Side-chain replacements in a minibinder against a Halodesulfurarchaeum acetyltransferase

The target is an acetyltransferase from Halodesulfurarchaeum, or possibly one domain of it.

Target sequence: MIVEPAQAGELAAVMNVLDGADLAIEVGHVEQAIGAEQVLLARSRAGTVLAALVGCAREDSTRIEAIAVRPGRRGQGIGTALIRAAGQRWGTLTAEFDPPLAPFYRQAGFEIEGTDRCHGRRWP

Starting binder sequence: MDRDKAFKYRRGNWYLFLFYDENGRFERAILAEVDSRDETFESIDDLIEELKRKFGNFDDIERLIR

A model of the two together, with the target as the first chain:
């Protein structure tokens, strides 16, 4: 498995992963993020796109706007690998998510606050 | 700042992304297969010609594009 920035010309591949997770994210935002090298893809050795992470740079952190793993590939550490790669590339990460996702973010190293809408921060 | 000026349509393994400027005028489109390289179009007529070549009748999206 390889984690790399998405390249120009990969908008459909990124959007297909995000659509499979039923995430409501704007296509224009994703395209701009690809151009800024703020989209990471996880690929199999055969080159199959398994997962995507969309970041948005802030003043002193990067917010995770979206993260998705293809349904048949969940529970295999792919999402955690994306988070680690994001941390290595961008430093401090933040995220907002609903409570069912808290175990995932906690396992990925986030400190979590809130009960109805969770807010996480992950230090390098 | 360009926020909601892009539209996404899917047909099988193909995506059509339509981008409009802040005045609502067509700017460009990207036609792409999930596994392949994107094709960019800056002309509506060129886009429609390519859609007809690949998919035949495309009237529901042609009305939206125009």
């Amino acid at each position: 498995m390889i984690v790399e920035p998405a390249q120009a010309g990969e908008l459909a591949a990124v959007m297909n992963v995000l659509d499979g997770a039923d995430l409501a994210i704007e296509v224009g935002h994703v395209e701009q993020a690809i151009g800024a090298e703020q989209v990471l893809l996880a690929r199999s050795r055969a080159g199959t796109v398994l997962a995507a992470l969309v970041g948005c740079a802030r003043e002193d952190s990067t917010r995770i706007e979206a993260i998705a793993v293809r349904p048949g590939r969940r529970g295999q550490g792919i999402g955690t690998a994306l988070i680690r790669a994001a941390g290595q590339r961008w430093g401090t990460l933040t995220a907002e998510f609903d409570p069912p996702l808290a175990p995932f973010y906690r396992q990925a190293g986030f400190e979590i606050e809130g009960t109805d809408r969770c807010h996480g921060r992950r230090w390098p | 700042m360009d926020r909601d000026k892009a539209f996404k349509y899917r047909r099988g393994n193909w995506y059509l992304f339509l981008f409009y400027d802040e005045n609502g005028r067509f700017e460009r489109a990207i036609l792409a297969e999930v596994d392949s390289r994107d094709e960019t179009f800056e002309s509506i007529d060129d886009l429609i010609e390519e859609l007809k070549r690949k998919f035949g009748n495309f009237d529901d999206i042609e009305r939206l594009i125009r």

All structures and binding outcomes here are predictions, with no experimental measurement behind them.

Variant 1. Replacing binder arginine 3 with asparagine, arginine 28 with isoleucine and aspartate 38 with leucine shifts predicted binding unfavorably. No reliable complex emerges. Isoleucine cannot keep Arg28's salt bridge to target Glu31, and leucine removes the charge that Asp38 places against target Gly9. Either change could matter, and the starting sequence remains the working design.

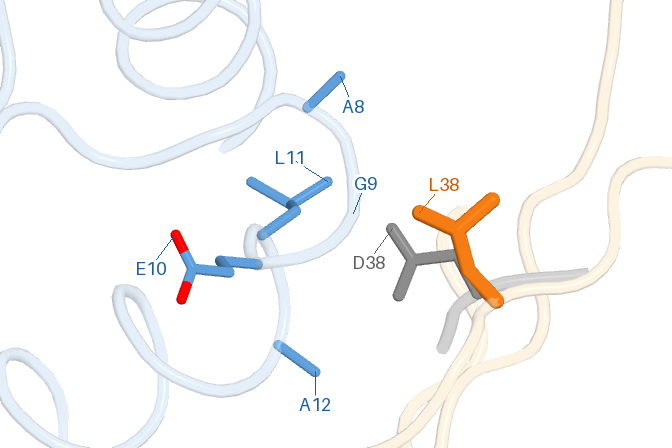
Aspartate 38 to leucine near target Gly9, Glu10 and Leu11, with the old side chain gray, the new one orange and target residues blue. Throughout, dashed lines are the polar contacts of just the one model drawn; the discussion ignores those that don't recur across predictions.

Variant 2. For methionine 1 to arginine, alanine 32 to glycine, glutamate 33 to aspartate and arginine 37 to leucine, the takeaway is that predicted binding improves greatly. In the binder's fourth strand, Leu37 packs against target Gly9, which arginine only grazed. Neighboring Asp38 now rests against target Glu10 and hydrogen bonds to its backbone. Positions 32 and 33 still just brush target Ala12, and position 1 stays free. Closer seating of the strand may explain the gain, and all four replacements enter the working design.

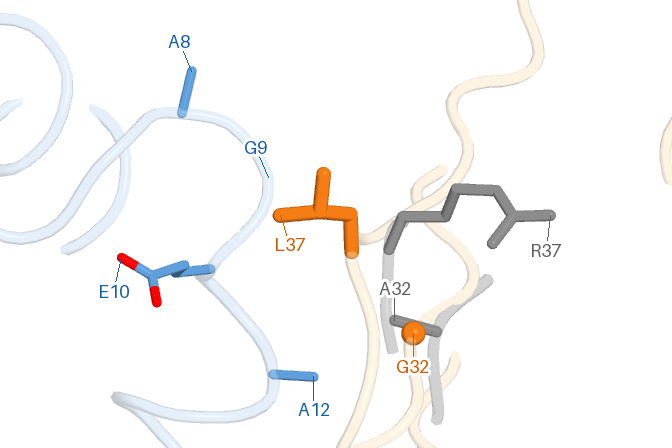
Arginine 37 to leucine and alanine 32 to glycine, with target Gly9, Glu10 and Ala12.

Variant 3. Lysine 8 to histidine, phenylalanine 19 to tyrosine, arginine 28 to glutamate and aspartate 38 to tryptophan are evaluated together, and the computed call is strongly unfavorable. The binder cannot be placed with confidence. Lys8 and Arg28 formed salt bridges with target Asp19 and Glu31. Histidine is mostly uncharged, glutamate should repel Glu31, and tryptophan cannot reproduce Asp38's backbone-binding carboxylate. The set is dropped.

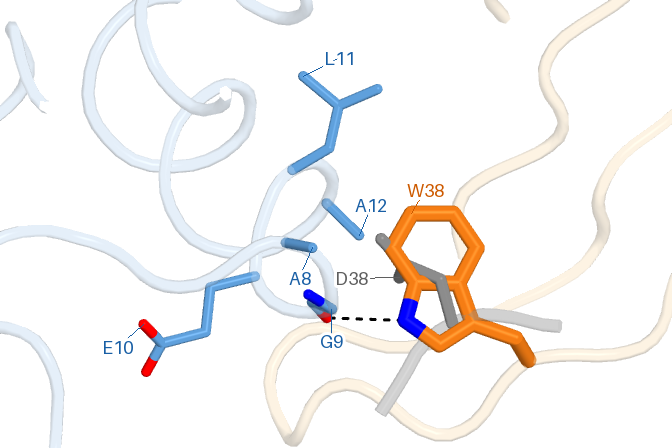
Aspartate 38 to tryptophan beside target Ala8 through Ala12.

Variant 4. Arginine 3 to tyrosine, alanine 6 to valine and glycine 56 to lysine are flagged as probably neutral for predicted affinity. In the first strand, Val6 packs against target Val27, which alanine scarcely reached, while loop positions 3 and 56 make no lasting contact. The added packing brings no net benefit here, so the working design stands.

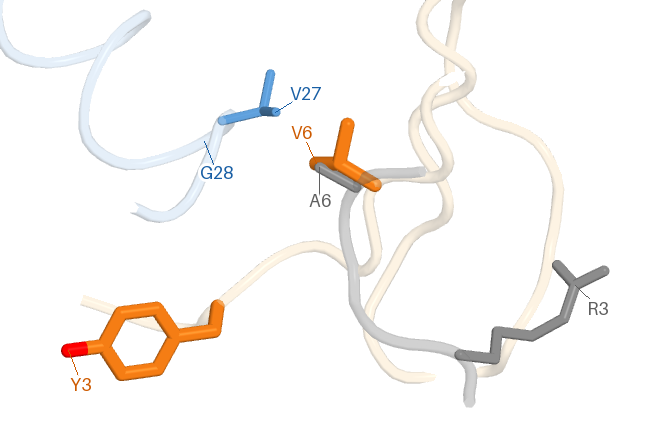
Alanine 6 to valine and arginine 3 to tyrosine, with target Val27 and Gly28.

Variant 5. Aspartate 38 to arginine, placed alone in the working design, shifts predicted binding sharply for the worse. No dependable pose remains. Asp38 lay against target Gly9 and Glu10, made a main-chain hydrogen bond with Gly9, and bonded to the backbone of target Glu10 and Leu11. A short carboxylate suits the exposed amide groups where a helix begins, whereas arginine is long, positive and a hydrogen bond donor. That mismatch probably explains the loss, and aspartate stays.

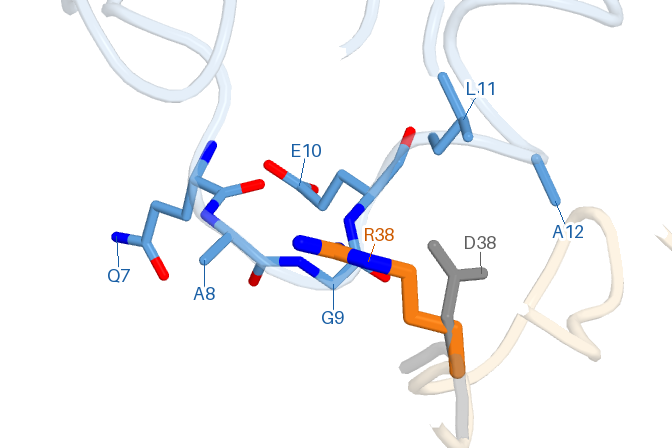
Aspartate 38 to arginine, laid onto the earlier design's pose near target Gln7 through Ala12.

Variant 6. With arginine 10 to lysine, modelled binding holds steady. Arg10, in the first strand, lightly touched target Asn16 and Asp19, and lysine brushes only Asn16. Either positive side chain seems adequate at this peripheral site, and the working design is unchanged.

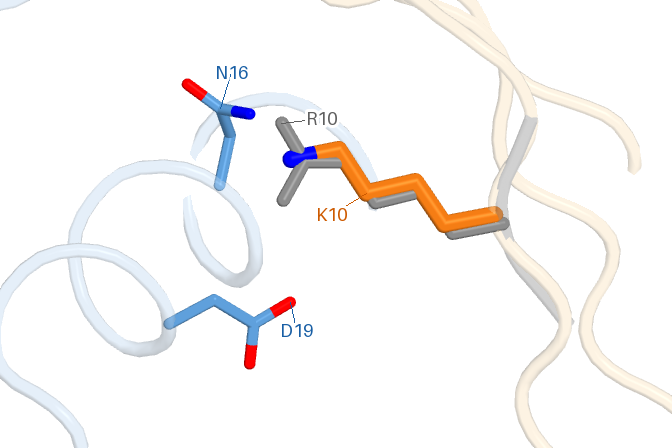
Arginine 10 to lysine near target Asn16 and Asp19.

Variant 7. On phenylalanine 17 to glutamine, glycine 32 to phenylalanine and leucine 37 to methionine, the predicted verdict is strongly unfavorable. The docking becomes uncertain. Phe17, in the second strand, covered a nonpolar patch of target Leu11, Ala12, Met15 and Val27, which polar glutamine should suit poorly. A ring at position 32 may also crowd target Ala12. None of the replacements is kept.

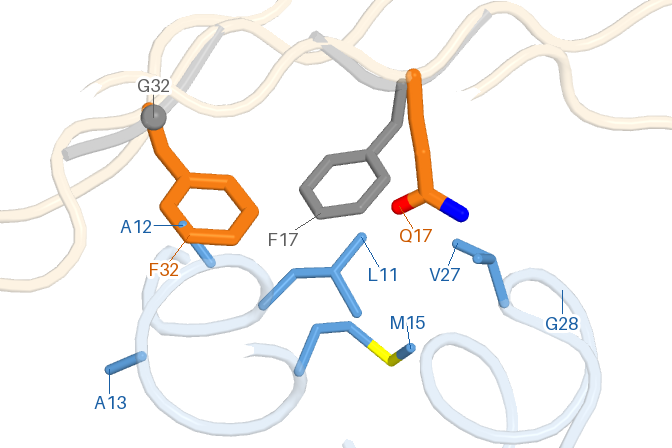
Phenylalanine 17 to glutamine and glycine 32 to phenylalanine, laid onto the earlier pose with target Leu11, Ala12, Met15 and Val27.

Variant 8. Alanine 6 to glutamate, phenylalanine 17 to leucine, phenylalanine 19 to leucine and arginine 28 to asparagine raise a flag for a large predicted affinity loss. No trustworthy arrangement is found. Leucines remain hydrophobic but offer less surface than the rings they replace. Target Glu31 would lose both Phe19's ring and Arg28's charge, and Glu6 would sit near nonpolar target Val27. These effects cannot be separated, and the variant is discarded.

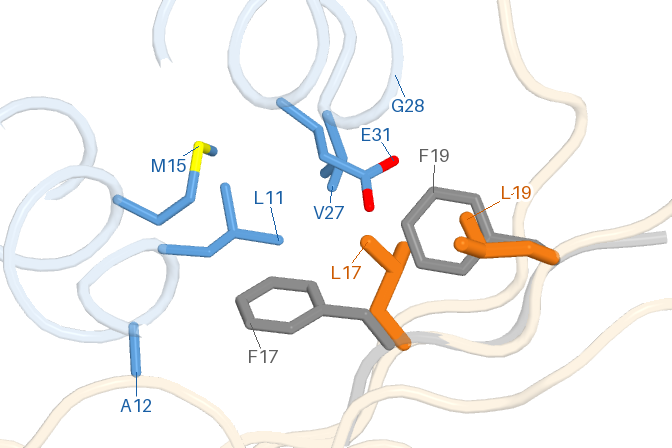
Phenylalanines 17 and 19 to leucine, laid onto the earlier pose with target Leu11, Met15, Val27 and Glu31.

Variant 9. Introducing arginine 3 to tyrosine, alanine 6 to valine and serine 36 to glycine shifts predicted binding favorably. Val6 again packs against target Val27, Tyr3 stays free, and Gly36 grazes target Gly9 as serine did. Asp38 gains packing with target Leu11, while Leu37 loosens from Gly9. Comparison with variant 4 suggests that Gly36 helps the fourth strand settle, although Lys56 might instead have masked a benefit there. This becomes the working design.

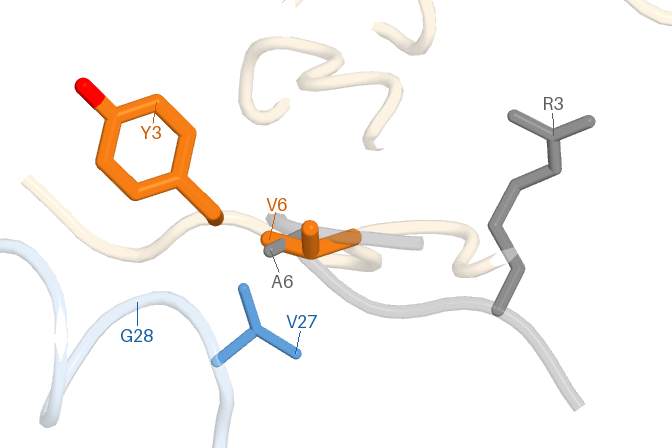
Alanine 6 to valine and arginine 3 to tyrosine beside target Val27 and Gly28.

Variant 10. The upshot of phenylalanine 17 to glutamate, valine 34 to lysine and aspartate 38 to glutamate is that predicted binding deteriorates severely. The pose is unresolved. Glu17 would bring charge to the hydrophobic patch, and lysine replaces a compact loop residue packed against target Asn16. Glu38 keeps its charge but may be too long for Asp38's bonds to the backbone of target Glu10, Leu11 and Ala12. The working design is retained.

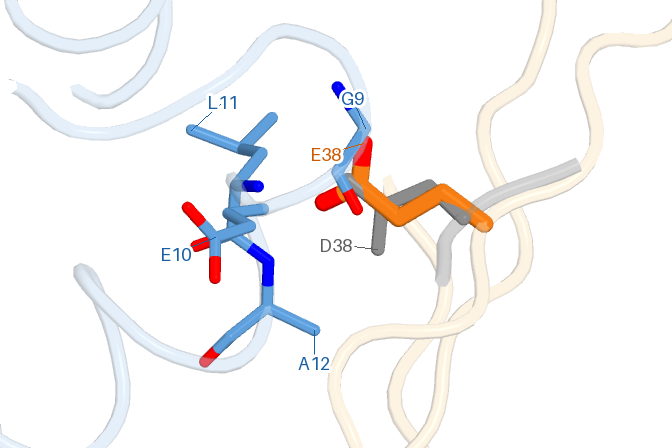
Aspartate 38 to glutamate, laid onto the earlier pose beside target Gly9 through Ala12.

Variant 11. Arginine 10 to methionine, phenylalanine 19 to leucine and arginine 28 to glutamine are assessed, and the computed call is very unfavorable. The binder has no convincing placement. Neutral glutamine cannot form a salt bridge with target Glu31, and leucine may cover that residue less well than Phe19. Since Arg10 only brushed target Asn16, the Glu31 site is the likelier cause. Nothing is carried forward.

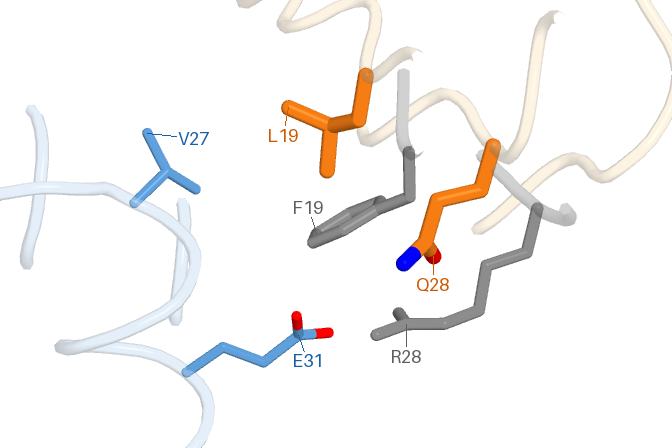
Phenylalanine 19 to leucine and arginine 28 to glutamine, with target Val27 and Glu31.

Variant 12. Valine 6 to isoleucine, arginine 10 to histidine, phenylalanine 19 to leucine and aspartate 38 to proline are flagged for a steep drop in predicted affinity. The complex is again poorly defined. Proline has neither a carboxylate nor a backbone amide hydrogen, so it should disrupt Asp38's bonding to target Gly9 through Ala12. Altered packing against target Val27 and Glu31 may contribute, and the variant is set aside.

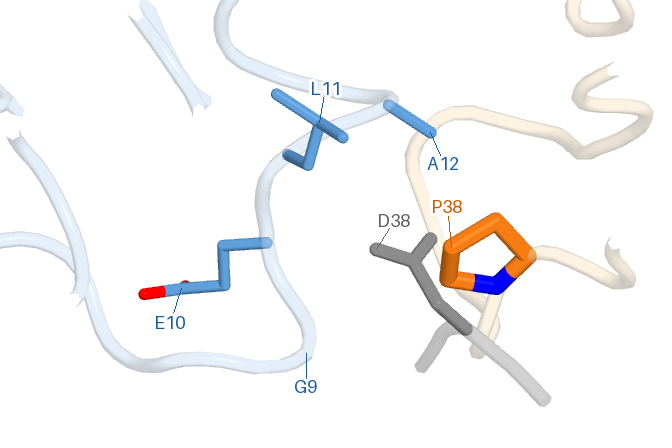
Aspartate 38 to proline near target Gly9 through Ala12.

Variant 13. Aspartate 33 to glutamate, glycine 36 to glutamate and leucine 37 to phenylalanine move predicted binding far in the unfavorable direction. No credible pose results. The old residues only skimmed the target between Ala8 and Ala12, so lost contacts explain little. Larger side chains may obstruct the fourth strand's approach, or the backbone may need glycine's flexibility. The working design stays.

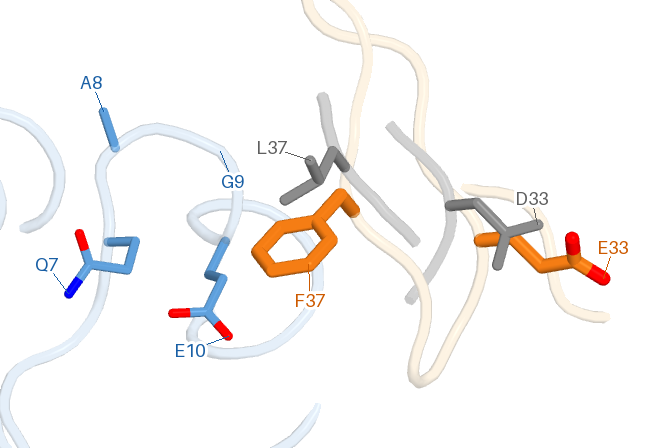
Leucine 37 to phenylalanine and aspartate 33 to glutamate, with target Gln7 through Glu10.

Variant 14. For glutamate 27 to isoleucine, the result is that modelled binding improves. Neither side chain at this third-strand position contacts the target steadily, but binder Tyr3 now packs against target Glu26 and hydrogen bonds to it. The effect appears indirect: isoleucine favors strands and may help position the nearby loop. Ile27 joins the working design.

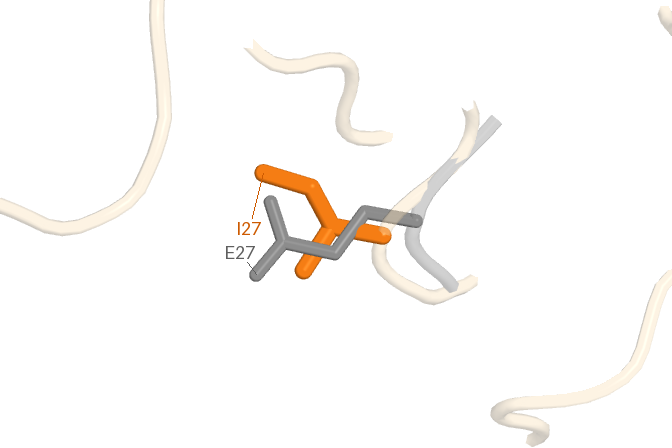
Glutamate 27 to isoleucine, with no target residue close enough to draw.

Variant 15. Tyrosine 3 to arginine, valine 6 to glycine and leucine 37 to arginine receive a strongly unfavorable predicted call. Arg3 loses tyrosine's contacts with target Glu26, Gly28 and the His29 backbone, and Gly6 no longer reaches target Val27. Arg37 gains a hydrogen bond to the backbone of target Ala8, and Phe19 picks up Val27, but these apparently do not compensate. The replacements are rejected.

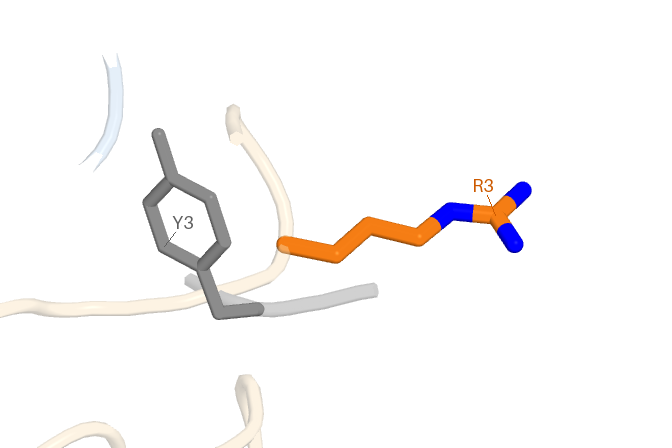
Tyrosine 3 to arginine, with the old binder laid onto the new pose and no target residue close enough to draw.

Variant 16. Arginine 10 to lysine, tryptophan 14 to tyrosine and isoleucine 44 to valine are flagged for a predicted affinity gain. Lys10 still grazes target Asn16, while strand position 14 and helix position 44 make no stable contact. Binder Val34 gains packing with target Ala12, and Tyr15 loses its hydrogen bond to target Asn16. Lys10 alone was neutral earlier, which hints at the other replacements, but the contacts offer no clear explanation. All three are kept.

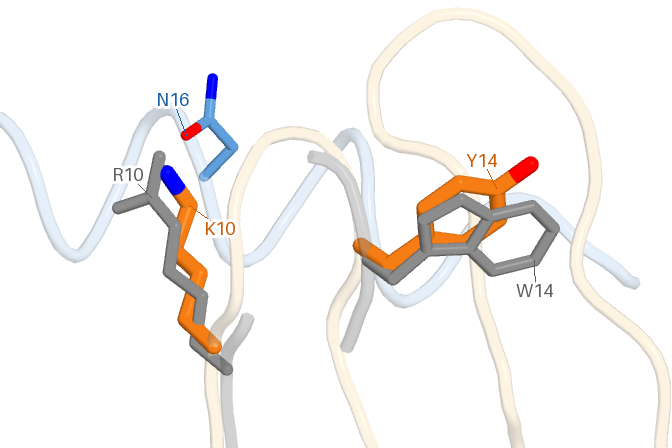
Arginine 10 to lysine and tryptophan 14 to tyrosine, with target Asn16.

Variant 16 is the best design overall, with a confidently modelled interface and far better predicted binding than the start.

Final binder sequence: RDYDKVFKYKRGNYYLFLFYDENGRFIRAILGDVDGLDETFESVDDLIEELKRKFGNFDDIERLIR

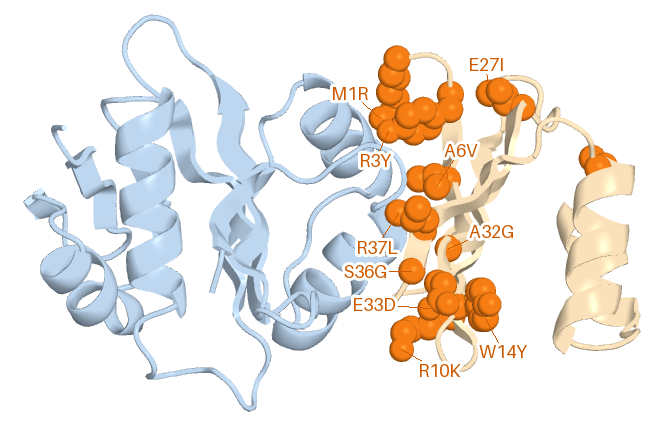
The final complex, with the target pale blue, the binder pale orange and side chains that differ from the start as orange spheres.

The predictions favor a binder with a hydrophobic center and matched polar edges. Phe17 covers target Leu11, Ala12, Met15 and Val27, supported by Val6 against target Val27 and Val34 against target Ala12 and Asn16. Tyr15 packs along the same helix as Val34 and hydrogen bonds to target Asp19. Positive Lys8 and Arg28 pair with target Asp19 and Glu31, Phe19 lies against Glu31, and Tyr3 engages target Glu26. Away from the contact surface, isoleucine is preferred to glutamate at binder position 27.

The clearest preference is for aspartate at binder position 38, bonded to the target backbone from Gly9 to Ala12, where arginine alone abolishes the predicted pose. Combined replacements also suggest avoiding bulk at binder positions 32 and 36, smaller or polar residues at 17, loss of the ring at 19, and loss of positive charge at 8 or 28.